# Substitutions in a minibinder against a xylose isomerase-like TIM barrel protein

The target was a xylose isomerase-like TIM barrel domain-containing protein from Alphaproteobacteria.

Target sequence: MRTDRRKAIKTFEKSVCDLVEYAASHNVVLLIENNVVEPVNLINGENEMLLLASGEEISEFAARFYGPNFGMLIDVAHMNVSCQSLKLDREAFTEMVAPFTKALHLSDNDGFRDSNEPFDRSSWIVETLGAFEVDYVVIESYRLNKSQALECIDAVEFAYE

Starting binder sequence: MEEEDYIRRFRRRRKLIIIEDGGDDIRLTLLAPRVLAITLGEPAYELLAEFVDEIKEALEAAEEADEDDEPVDIRLRRR

The predicted pose of the binder on its target:
Amino acid sequence: MRTDRRKAIKTFEKSVCDLVEYAASHNVVLLIENNVVEPVNLINGENEMLLLASGEEISEFAARFYGPNFGMLIDVAHMNVSCQSLKLDREAFTEMVAPFTKALHLSDNDGFRDSNEPFDRSSWIVETLGAFEVDYVVIESYRLNKSQALECIDAVEFAYE
Amino acid sequence: MEEEDYIRRFRRRRKLIIIEDGGDDIRLTLLAPRVLAITLGEPAYELLAEFVDEIKEALEAAEEADEDDEPVDIRLRRR
Repeated sequence: MRTDRRKAIKTFEKSVCDLVEYAASHNVVLLIENNVVEPVNLINGENEMLLLASGEEISEFAARFYGPNFGMLIDVAHMNVSCQSLKLDREAFTEMVAPFTKALHLSDNDGFRDSNEPFDRSSWIVETLGAFEVDYVVIESYRLNKSQALECIDAVEFAYE
Repeated sequence: MEEEDYIRRFRRRRKLIIIEDGGDDIRLTLLAPRVLAITLGEPAYELLAEFVDEIKEALEAAEEADEDDEPVDIRLRRR
């Protein structure tokens, strides 16, 4: 199991290296999103299958490639679920990944499913946004009515005022 | 503000709402000119190696995109 994961990580990083070099030669910024681990993904309480779920794993990976043509796309909803599933501290996760982050995906959930819920000023997302300095913030909440969309936008603007 | 109006404002500031219908695929999204994002489904690292050539094509397209182009959502699926 541990051997299979290590081989998988090496294969992934080799592909990323190739892609980052290609992106640089074309003056494009390549972003890779962090994964999400839900309870259903656990095998005997462990994440044996999914890469890029913990802040430690993400930061170690990102540090190898970070630069003008590469950065992380951090989905804070993925973070919320993965921290719950893996019993990790959300603030520590944020501190680890923020230096490598160039864009964000935002939505809310209950920590158990990546359900893409709307949010507002009272959300934990507002405080979380304060730790990131990025050019691109994407609201990825689904099926928003007008009021919910305006509340999501308002929360993002509030976080960065 | 109408729903379409706030979405257009949001896009001009390079903050995009991405419609997602989940899966175990690799997703390529053009967030802005010259900015390509890879979203990974379940468990994506061996999938990435299988699609390096397709991702390079998307990187070339991202290089040629301009501010007025709509977001591109390309899905790469395991065989």

Every structure and change in binding described here was predicted by computation, and none was measured.

## Ile38 to Val and Tyr45 to Met

Changing binder Ile38 to Val and Tyr45 to Met gave a poorer predicted binder than the starting design, which remained the baseline. In strand 3, valine kept the backbone hydrogen bonds to target Leu31 and Glu33 but no longer reached Leu30 and Ile32. In helix 2, methionine still met target Phe12 and Leu51 but lost Ala8. Reduced nonpolar packing at either site could have been responsible.

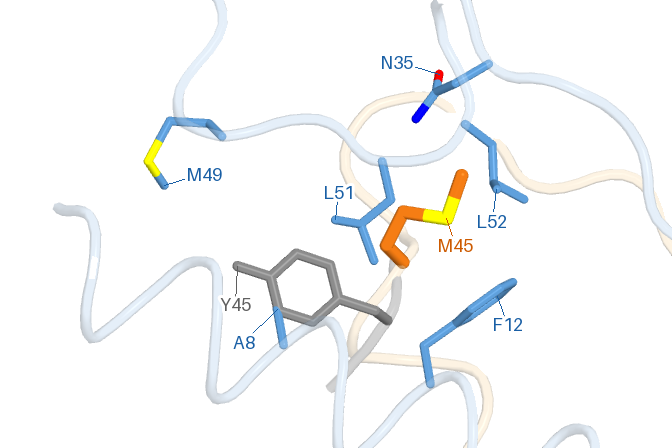
Tyr45 to Met near target Ala8, Phe12 and Leu51, with the old side chain gray, the new one orange and target residues blue. In every panel, a dashed line is a polar contact in that particular model; the text goes by what most predictions agree on, which may be fewer bonds.

## Arg34 to Trp and Ile38 to Tyr

The calculation strongly disfavored Arg34 to Trp with Ile38 to Tyr. The binder could not be placed reliably, so no new contacts could be read. Its loop arginine had donated hydrogen bonds to the backbone of target His26 and Asn27, which tryptophan might not reproduce, and tyrosine may have been too large for the space beside target Leu30 and Ile32.

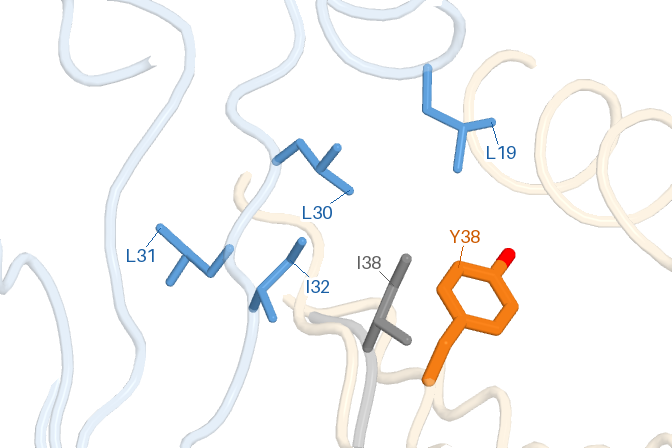
Ile38 to Tyr beside target Leu19, Leu30, Leu31 and Ile32.

## Leu16 to Ile and Leu59 to Met

Leu16 to Ile with Leu59 to Met left predicted binding about the same. The strand 1 isoleucine settled against target Ile139, Ile153 and Val156, where leucine had made only glancing contact. The helix 2 methionine added target Leu19 and Leu30 to Tyr22, Ala23 and Val28. Broader nonpolar contact brought no net gain, and neither substitution was kept.

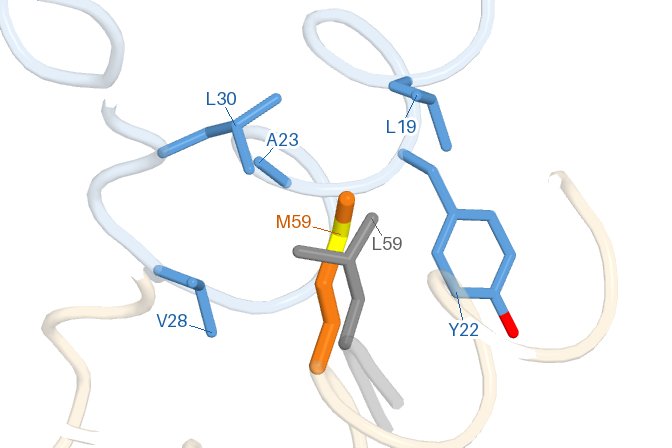
Leu59 to Met among target Leu19, Tyr22, Ala23, Val28 and Leu30.

## Arg14 to Leu and Glu60 to Asp

Arg14 to Leu with Glu60 to Asp was computed to be roughly neutral, and the baseline stayed. The loop arginine had only brushed target Val137, whereas leucine lay against Val137 and Val156. In helix 2, the shorter aspartate preserved glutamate's hydrogen bond and packing with target Tyr22.

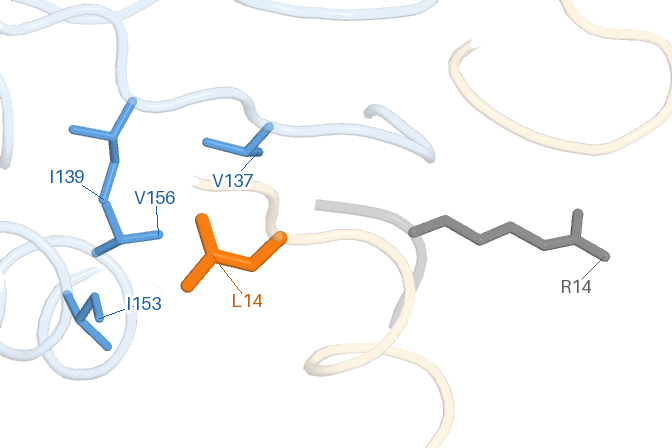
Arg14 to Leu near target Val137 and Val156, with the old binder laid onto the new pose.

## Ile18 to Leu and Ala49 to Ser

Ile18 to Leu with Ala49 to Ser made a better predicted binder, which became the baseline. In strand 1, leucine rested against target Ile139, which isoleucine had only grazed. Position 49, in helix 2, stayed at the fringe of target Thr11 and Ser15. Elsewhere, binder Leu16 reached target Val156, and binder Tyr45 gained a hydrogen bond to the backbone of target Glu33. Leucine's different branching may have improved the fit, but its effect was not isolated.

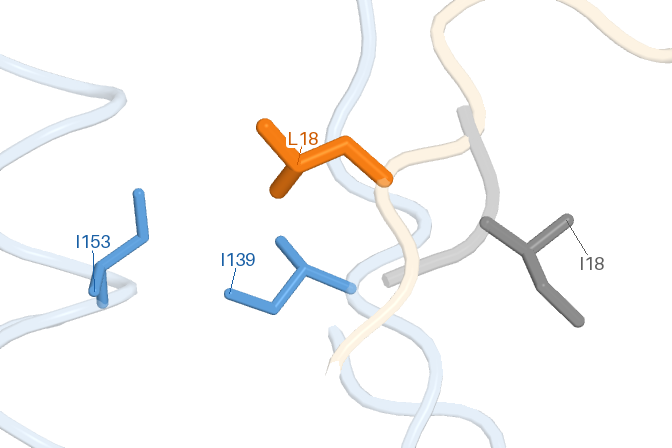
Ile18 to Leu near target Ile139 and Ile153, with the old binder laid onto the new pose.

## Arg14 to Glu and Ile38 to Asp

Arg14 to Glu with Ile38 to Asp was computed to be highly unfavorable, and no dependable bound structure emerged. In the new baseline, binder Arg14 formed a salt bridge with target Glu133, which a glutamate would be expected to repel. Aspartate at 38 would put a charge against nonpolar target Leu30 and Ile32. Either could have disrupted the interface.

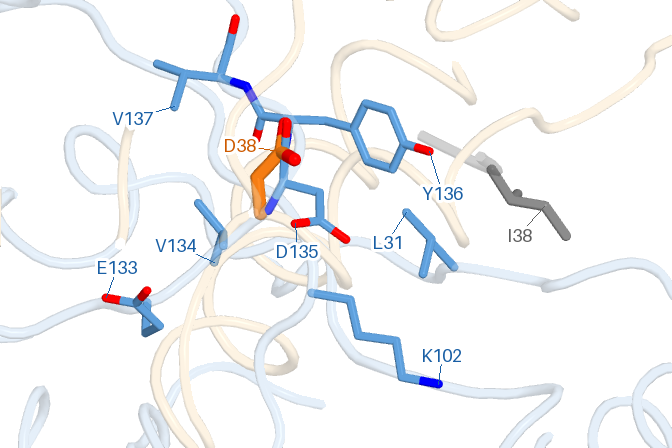
Ile38 to Asp, with the variant laid onto the earlier pose and target residues including Leu31, Glu133 and Tyr136.

## Lys15 to Arg and Thr39 to Ser

Lys15 to Arg with Thr39 to Ser was disfavored by the calculation. In strand 1, arginine kept lysine's backbone pairing with target Asp135 and Val137 and its contact with Tyr136. In strand 3, serine stayed against target Glu33 and added a hydrogen bond to it. Binder Glu42 lost its backbone hydrogen bond to target Asn35, but the substituted sites themselves offered no explanation.

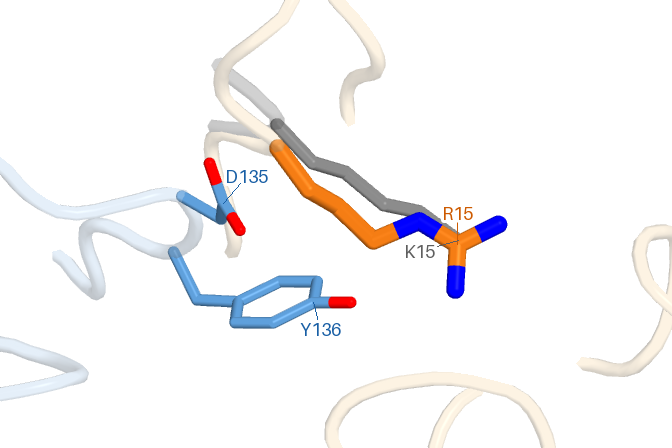
Lys15 to Arg beside target Asp135 and Tyr136.

## Asp21 to Met and Lys56 to Met

A much poorer predicted binder resulted from Asp21 to Met with Lys56 to Met. Loop position 21 remained peripheral, near target Tyr142. In helix 2, methionine lay along target Asp18, Leu19 and Tyr22 but could not replace lysine's salt bridge to Asp18. The binder shifted, and its Arg14 and Lys15 lost hydrogen bonds to the backbone of target Val134 and Asp135, respectively, so the cost may have extended well beyond the substituted sites.

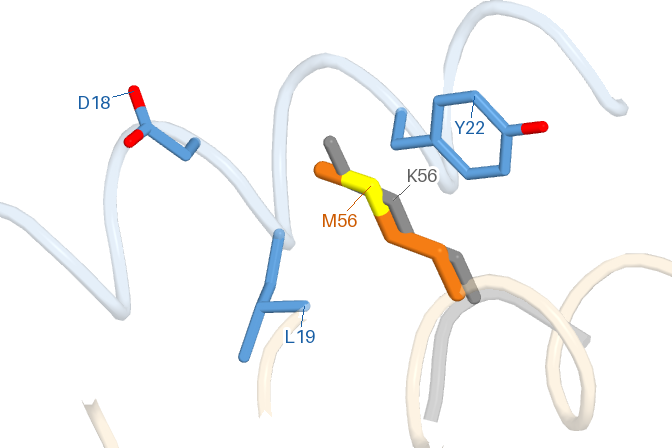
Lys56 to Met beside target Asp18, Leu19 and Tyr22.

## Tyr45 to Trp and Lys56 to Gln

Tyr45 to Trp with Lys56 to Gln was heavily disfavored by the calculation. Tyrosine had combined nonpolar packing with hydrogen bonds to the backbone of target Glu33, Asn34 and Asn35. Tryptophan, larger and lacking the hydroxyl, met target Phe12, Leu50 and Leu51 but made none of those bonds. Glutamine retained contact with target Tyr22 without the Asp18 salt bridge. Both polar losses plausibly contributed.

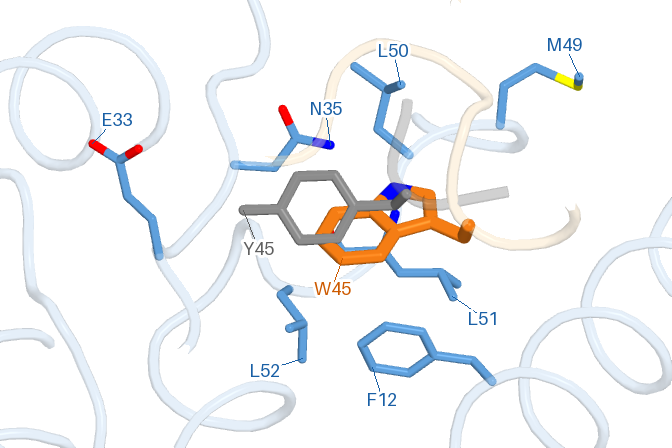
Tyr45 to Trp among target Phe12, Glu33, Asn35, Leu50 and Leu51.

## Ile38 to Gly and Val52 to Glu

With Ile38 to Gly and Val52 to Glu, the variant was a far poorer predicted binder. Its position on the target was uncertain. Glycine removed the side chain that had covered target Leu30 and Ile32, and probably loosened the strand. In helix 2, glutamate introduced a negative charge where valine had sat near target Asp18 and Leu19, neither a likely partner for it.

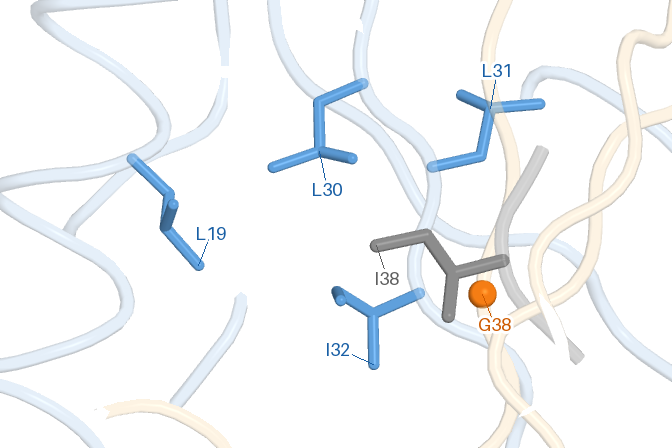
Ile38 to Gly near target Leu19, Leu30, Leu31 and Ile32.

## Gly22 to Trp and Arg34 to Ser

Gly22 to Trp with Arg34 to Ser was computed to be very unfavorable. The loop glycine had skimmed target Tyr142, while tryptophan found no lasting partner. Serine kept target Val28 and Val29 as partners but lost arginine's hydrogen bonds to the His26 and Asn27 backbone. Binder Lys15 also came unpaired from target Asp135 and Val137, suggesting a disturbance of strand 1.

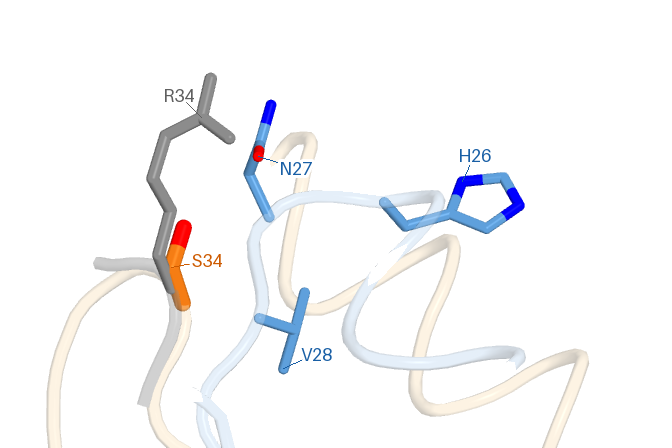
Arg34 to Ser beside target His26, Asn27 and Val28.

## Lys15 to Arg and Glu42 to Pro

The calculation favored Lys15 to Arg with Glu42 to Pro, and both entered the baseline. Arginine again reproduced lysine's contacts. In the loop before helix 2, proline gave up target Val36 but kept the Leu50 contact and the backbone hydrogen bond to Asn35. It also removed a negative charge close to target Glu38. Elsewhere, binder Arg9 regained a salt bridge with target Glu157. Less repulsion and a stiffer loop were plausible reasons, although proline was never tried alone.

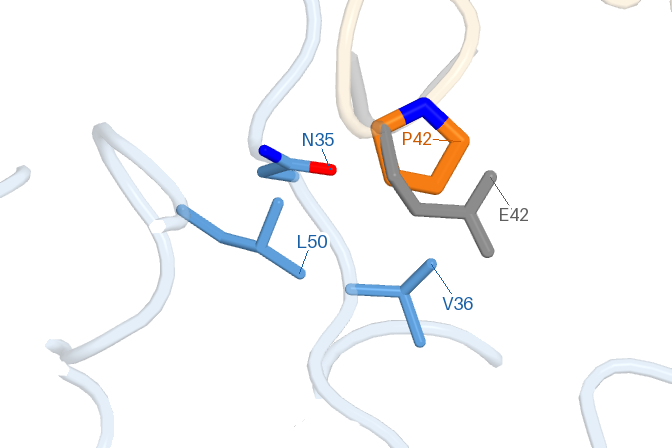
Glu42 to Pro beside target Asn35, Val36 and Leu50.

## Phe10 to Trp and Pro43 to Glu

Predicted binding hardly moved with Phe10 to Trp and Pro43 to Glu, and neither was retained. In helix 1, phenylalanine had leaned on target Ile153 and Glu157, whereas tryptophan only brushed Glu157. Binder Ile7 gained contact with target Ile153, perhaps compensating. Position 43, at the start of helix 2, remained marginal to target Leu50.

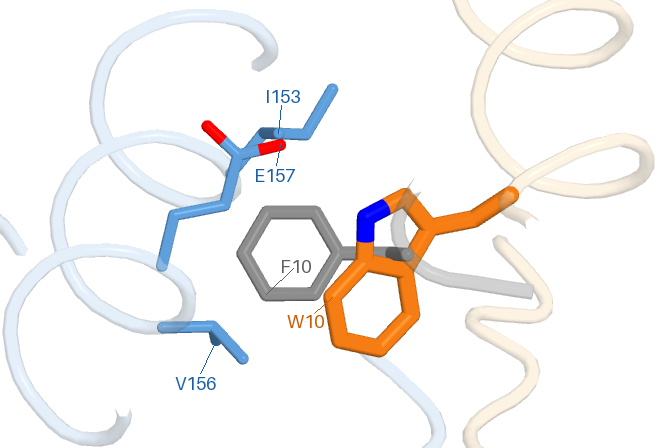
Phe10 to Trp near target Ile153, Val156 and Glu157.

## Phe10 to Trp and Val52 to Leu

Phe10 to Trp with Val52 to Leu was neither favored nor disfavored by the calculation, leaving the baseline in place. This time tryptophan had no persistent target contact. Leucine reached target Ser15 and Leu19, which the shorter valine had scarcely met. A gain in helix 2 may have offset a loss in helix 1, or both may have mattered little.

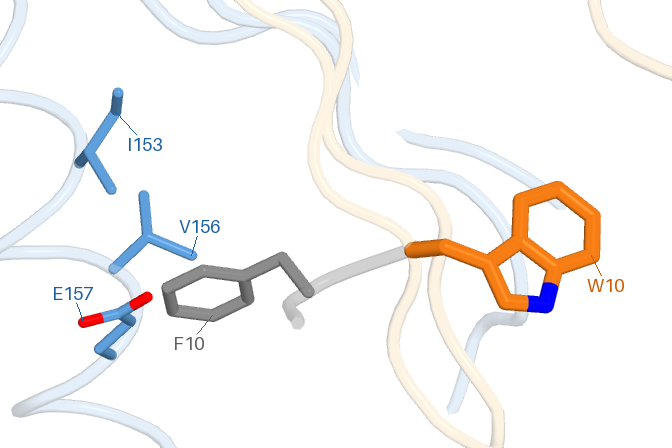
Phe10 to Trp shown with target Ile153, Val156 and Glu157.

## Leu18 to Tyr and Lys56 to Tyr

Leu18 to Tyr with Lys56 to Tyr gave a comparable predicted binder and was not carried forward. Binder Tyr18 left target Ile139 and only grazed Tyr142. Binder Tyr56 lay against target Leu19 and Tyr22, without the salt bridge to Asp18. That bridge was therefore dispensable here, possibly because aromatic packing replaced it, and its loss alone was a doubtful explanation for the methionine and glutamine results.

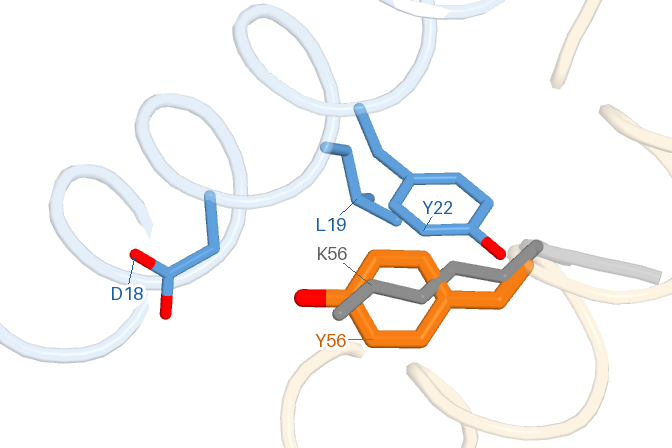
Lys56 to Tyr beside target Asp18, Leu19 and Tyr22.

## Thr39 to Ser and Ser49 to Ala

Thr39 to Ser with Ser49 to Ala was computed to be about neutral, so the baseline held. Binder Ser39 again added a hydrogen bond to target Glu33 without evident benefit. Alanine at 49, like serine, hardly engaged target Thr11 and Ser15. This reversal hinted that binder Leu18 had mattered more than Ser49 in their joint gain, although the accompanying substitution left that uncertain.

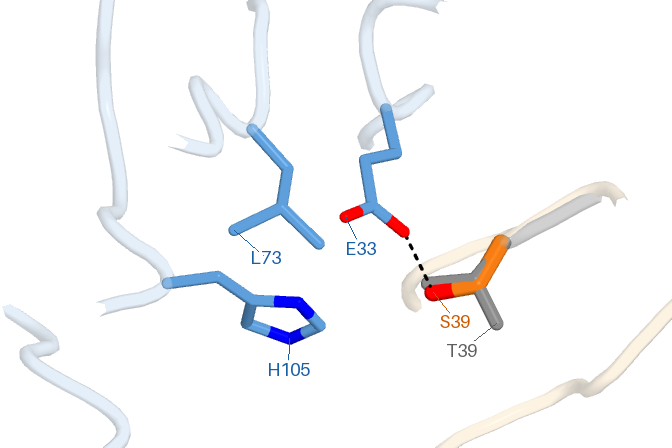
Thr39 to Ser near target Glu33, Leu73 and His105.

## Leu18 to Trp and Glu20 to Gln

The calculation was largely indifferent to Leu18 to Trp with Glu20 to Gln, and the pair was dropped. Tryptophan lost leucine's contact with target Ile139, and loop position 20 stayed only loosely near target Tyr142. Binder Ile17 also lost its backbone pairing with target Ile139. The contacts did not explain why these losses cost so little.

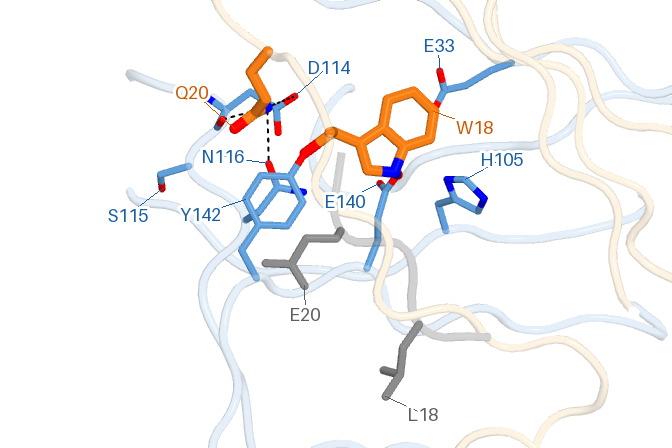
Leu18 to Trp and Glu20 to Gln with target residues including Glu140 and Tyr142, the old binder laid onto the new pose.

## Arg14 to Lys and Arg34 to Ile

Arg14 to Lys with Arg34 to Ile produced a much poorer predicted binder. Despite keeping the charge, lysine lost the hydrogen bond to the backbone of target Val134 and the contact with Tyr160. Isoleucine preserved what binder Arg34 did in this baseline, touching target Val28 and pairing with Val29. The binder shifted, and its Arg15 parted from target Asp135 and Tyr136. Loosening around strand 1 may have caused the decline, but could not be assigned to either substitution.

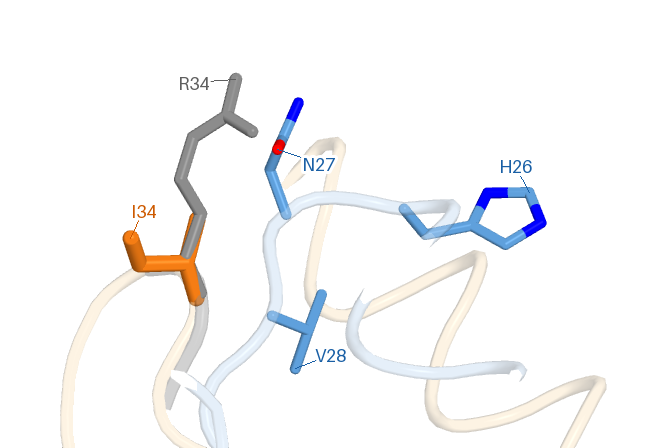
Arg34 to Ile beside target His26, Asn27 and Val28.

## Arg14 to Gln and Glu60 to Lys

Arg14 to Gln with Glu60 to Lys made little difference to predicted binding and was not adopted. Glutamine paired through its backbone with target Asp135 and lay against Val137 and Tyr160, suggesting that position 14 did not require a positive charge. Lysine lost the hydrogen bond to target Tyr22 and only skirted that residue and His26.

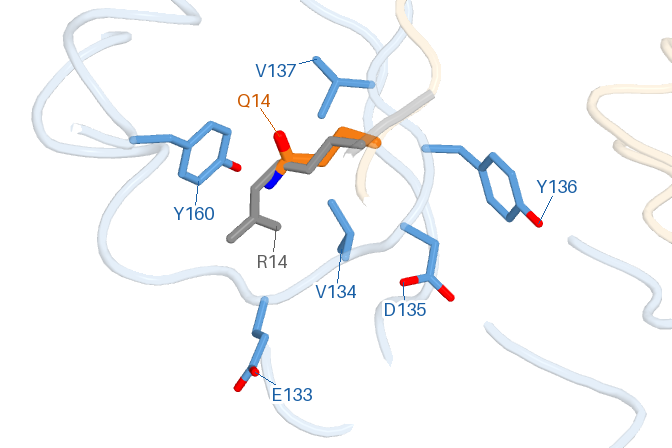
Arg14 to Gln near target Val134, Asp135, Val137 and Tyr160.

## Lys15 to Arg, Ile18 to Leu, Glu42 to Pro and Ala49 to Ser together

The best design carried these four substitutions. It was a far better predicted binder than the start, and its interface was modelled with confidence.

Final binder sequence: MEEEDYIRRFRRRRRLILIEDGGDDIRLTLLAPRVLAITLGPPAYELLSEFVDEIKEALEAAEEADEDDEPVDIRLRRR

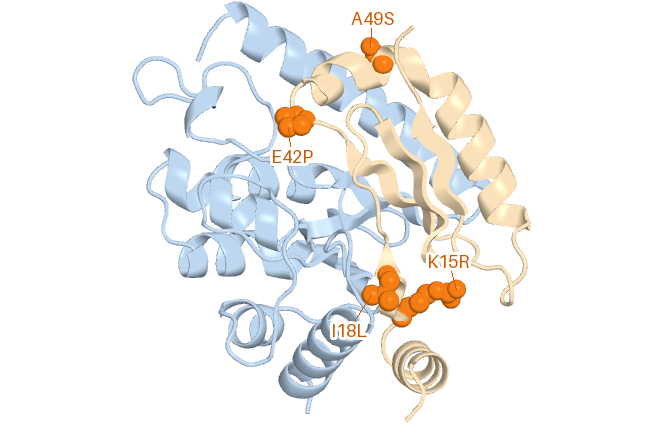
The final complex, with the target pale blue, the binder pale orange and side chains that differ from the start as orange spheres.

The predictions favored a binder anchored by backbone pairing: its positions 15, 17 and 19 along target Asp135 to Ile139, and 34, 36 and 38 along target Val29 to Glu33. Helix 2 added nonpolar Leu48, Ile55 and Leu59 against the target helix bearing Phe12, Leu19 and Tyr22, while helix 1 met target Ile153 and Glu157.

Because substitutions came in pairs, the side-chain preferences remained inferences. The calculation favored isoleucine at 38 against target Leu30 and Ile32, and tyrosine at 45 for both packing and hydrogen bonds to the target backbone. Arginine appeared preferable at 34, though its contacts did not fully explain why. Predicted gains accompanied leucine at 18, against target Ile139, and uncharged proline at 42. Position 56 accommodated lysine or tyrosine, and position 14 arginine, leucine or glutamine.

The calculation disfavored every variant that replaced binder Arg34, Ile38 or Tyr45, and those that shifted the binder or broke the backbone pairing at position 15. Extra nonpolar contact or an added hydrogen bond was not in itself enough to improve predicted binding.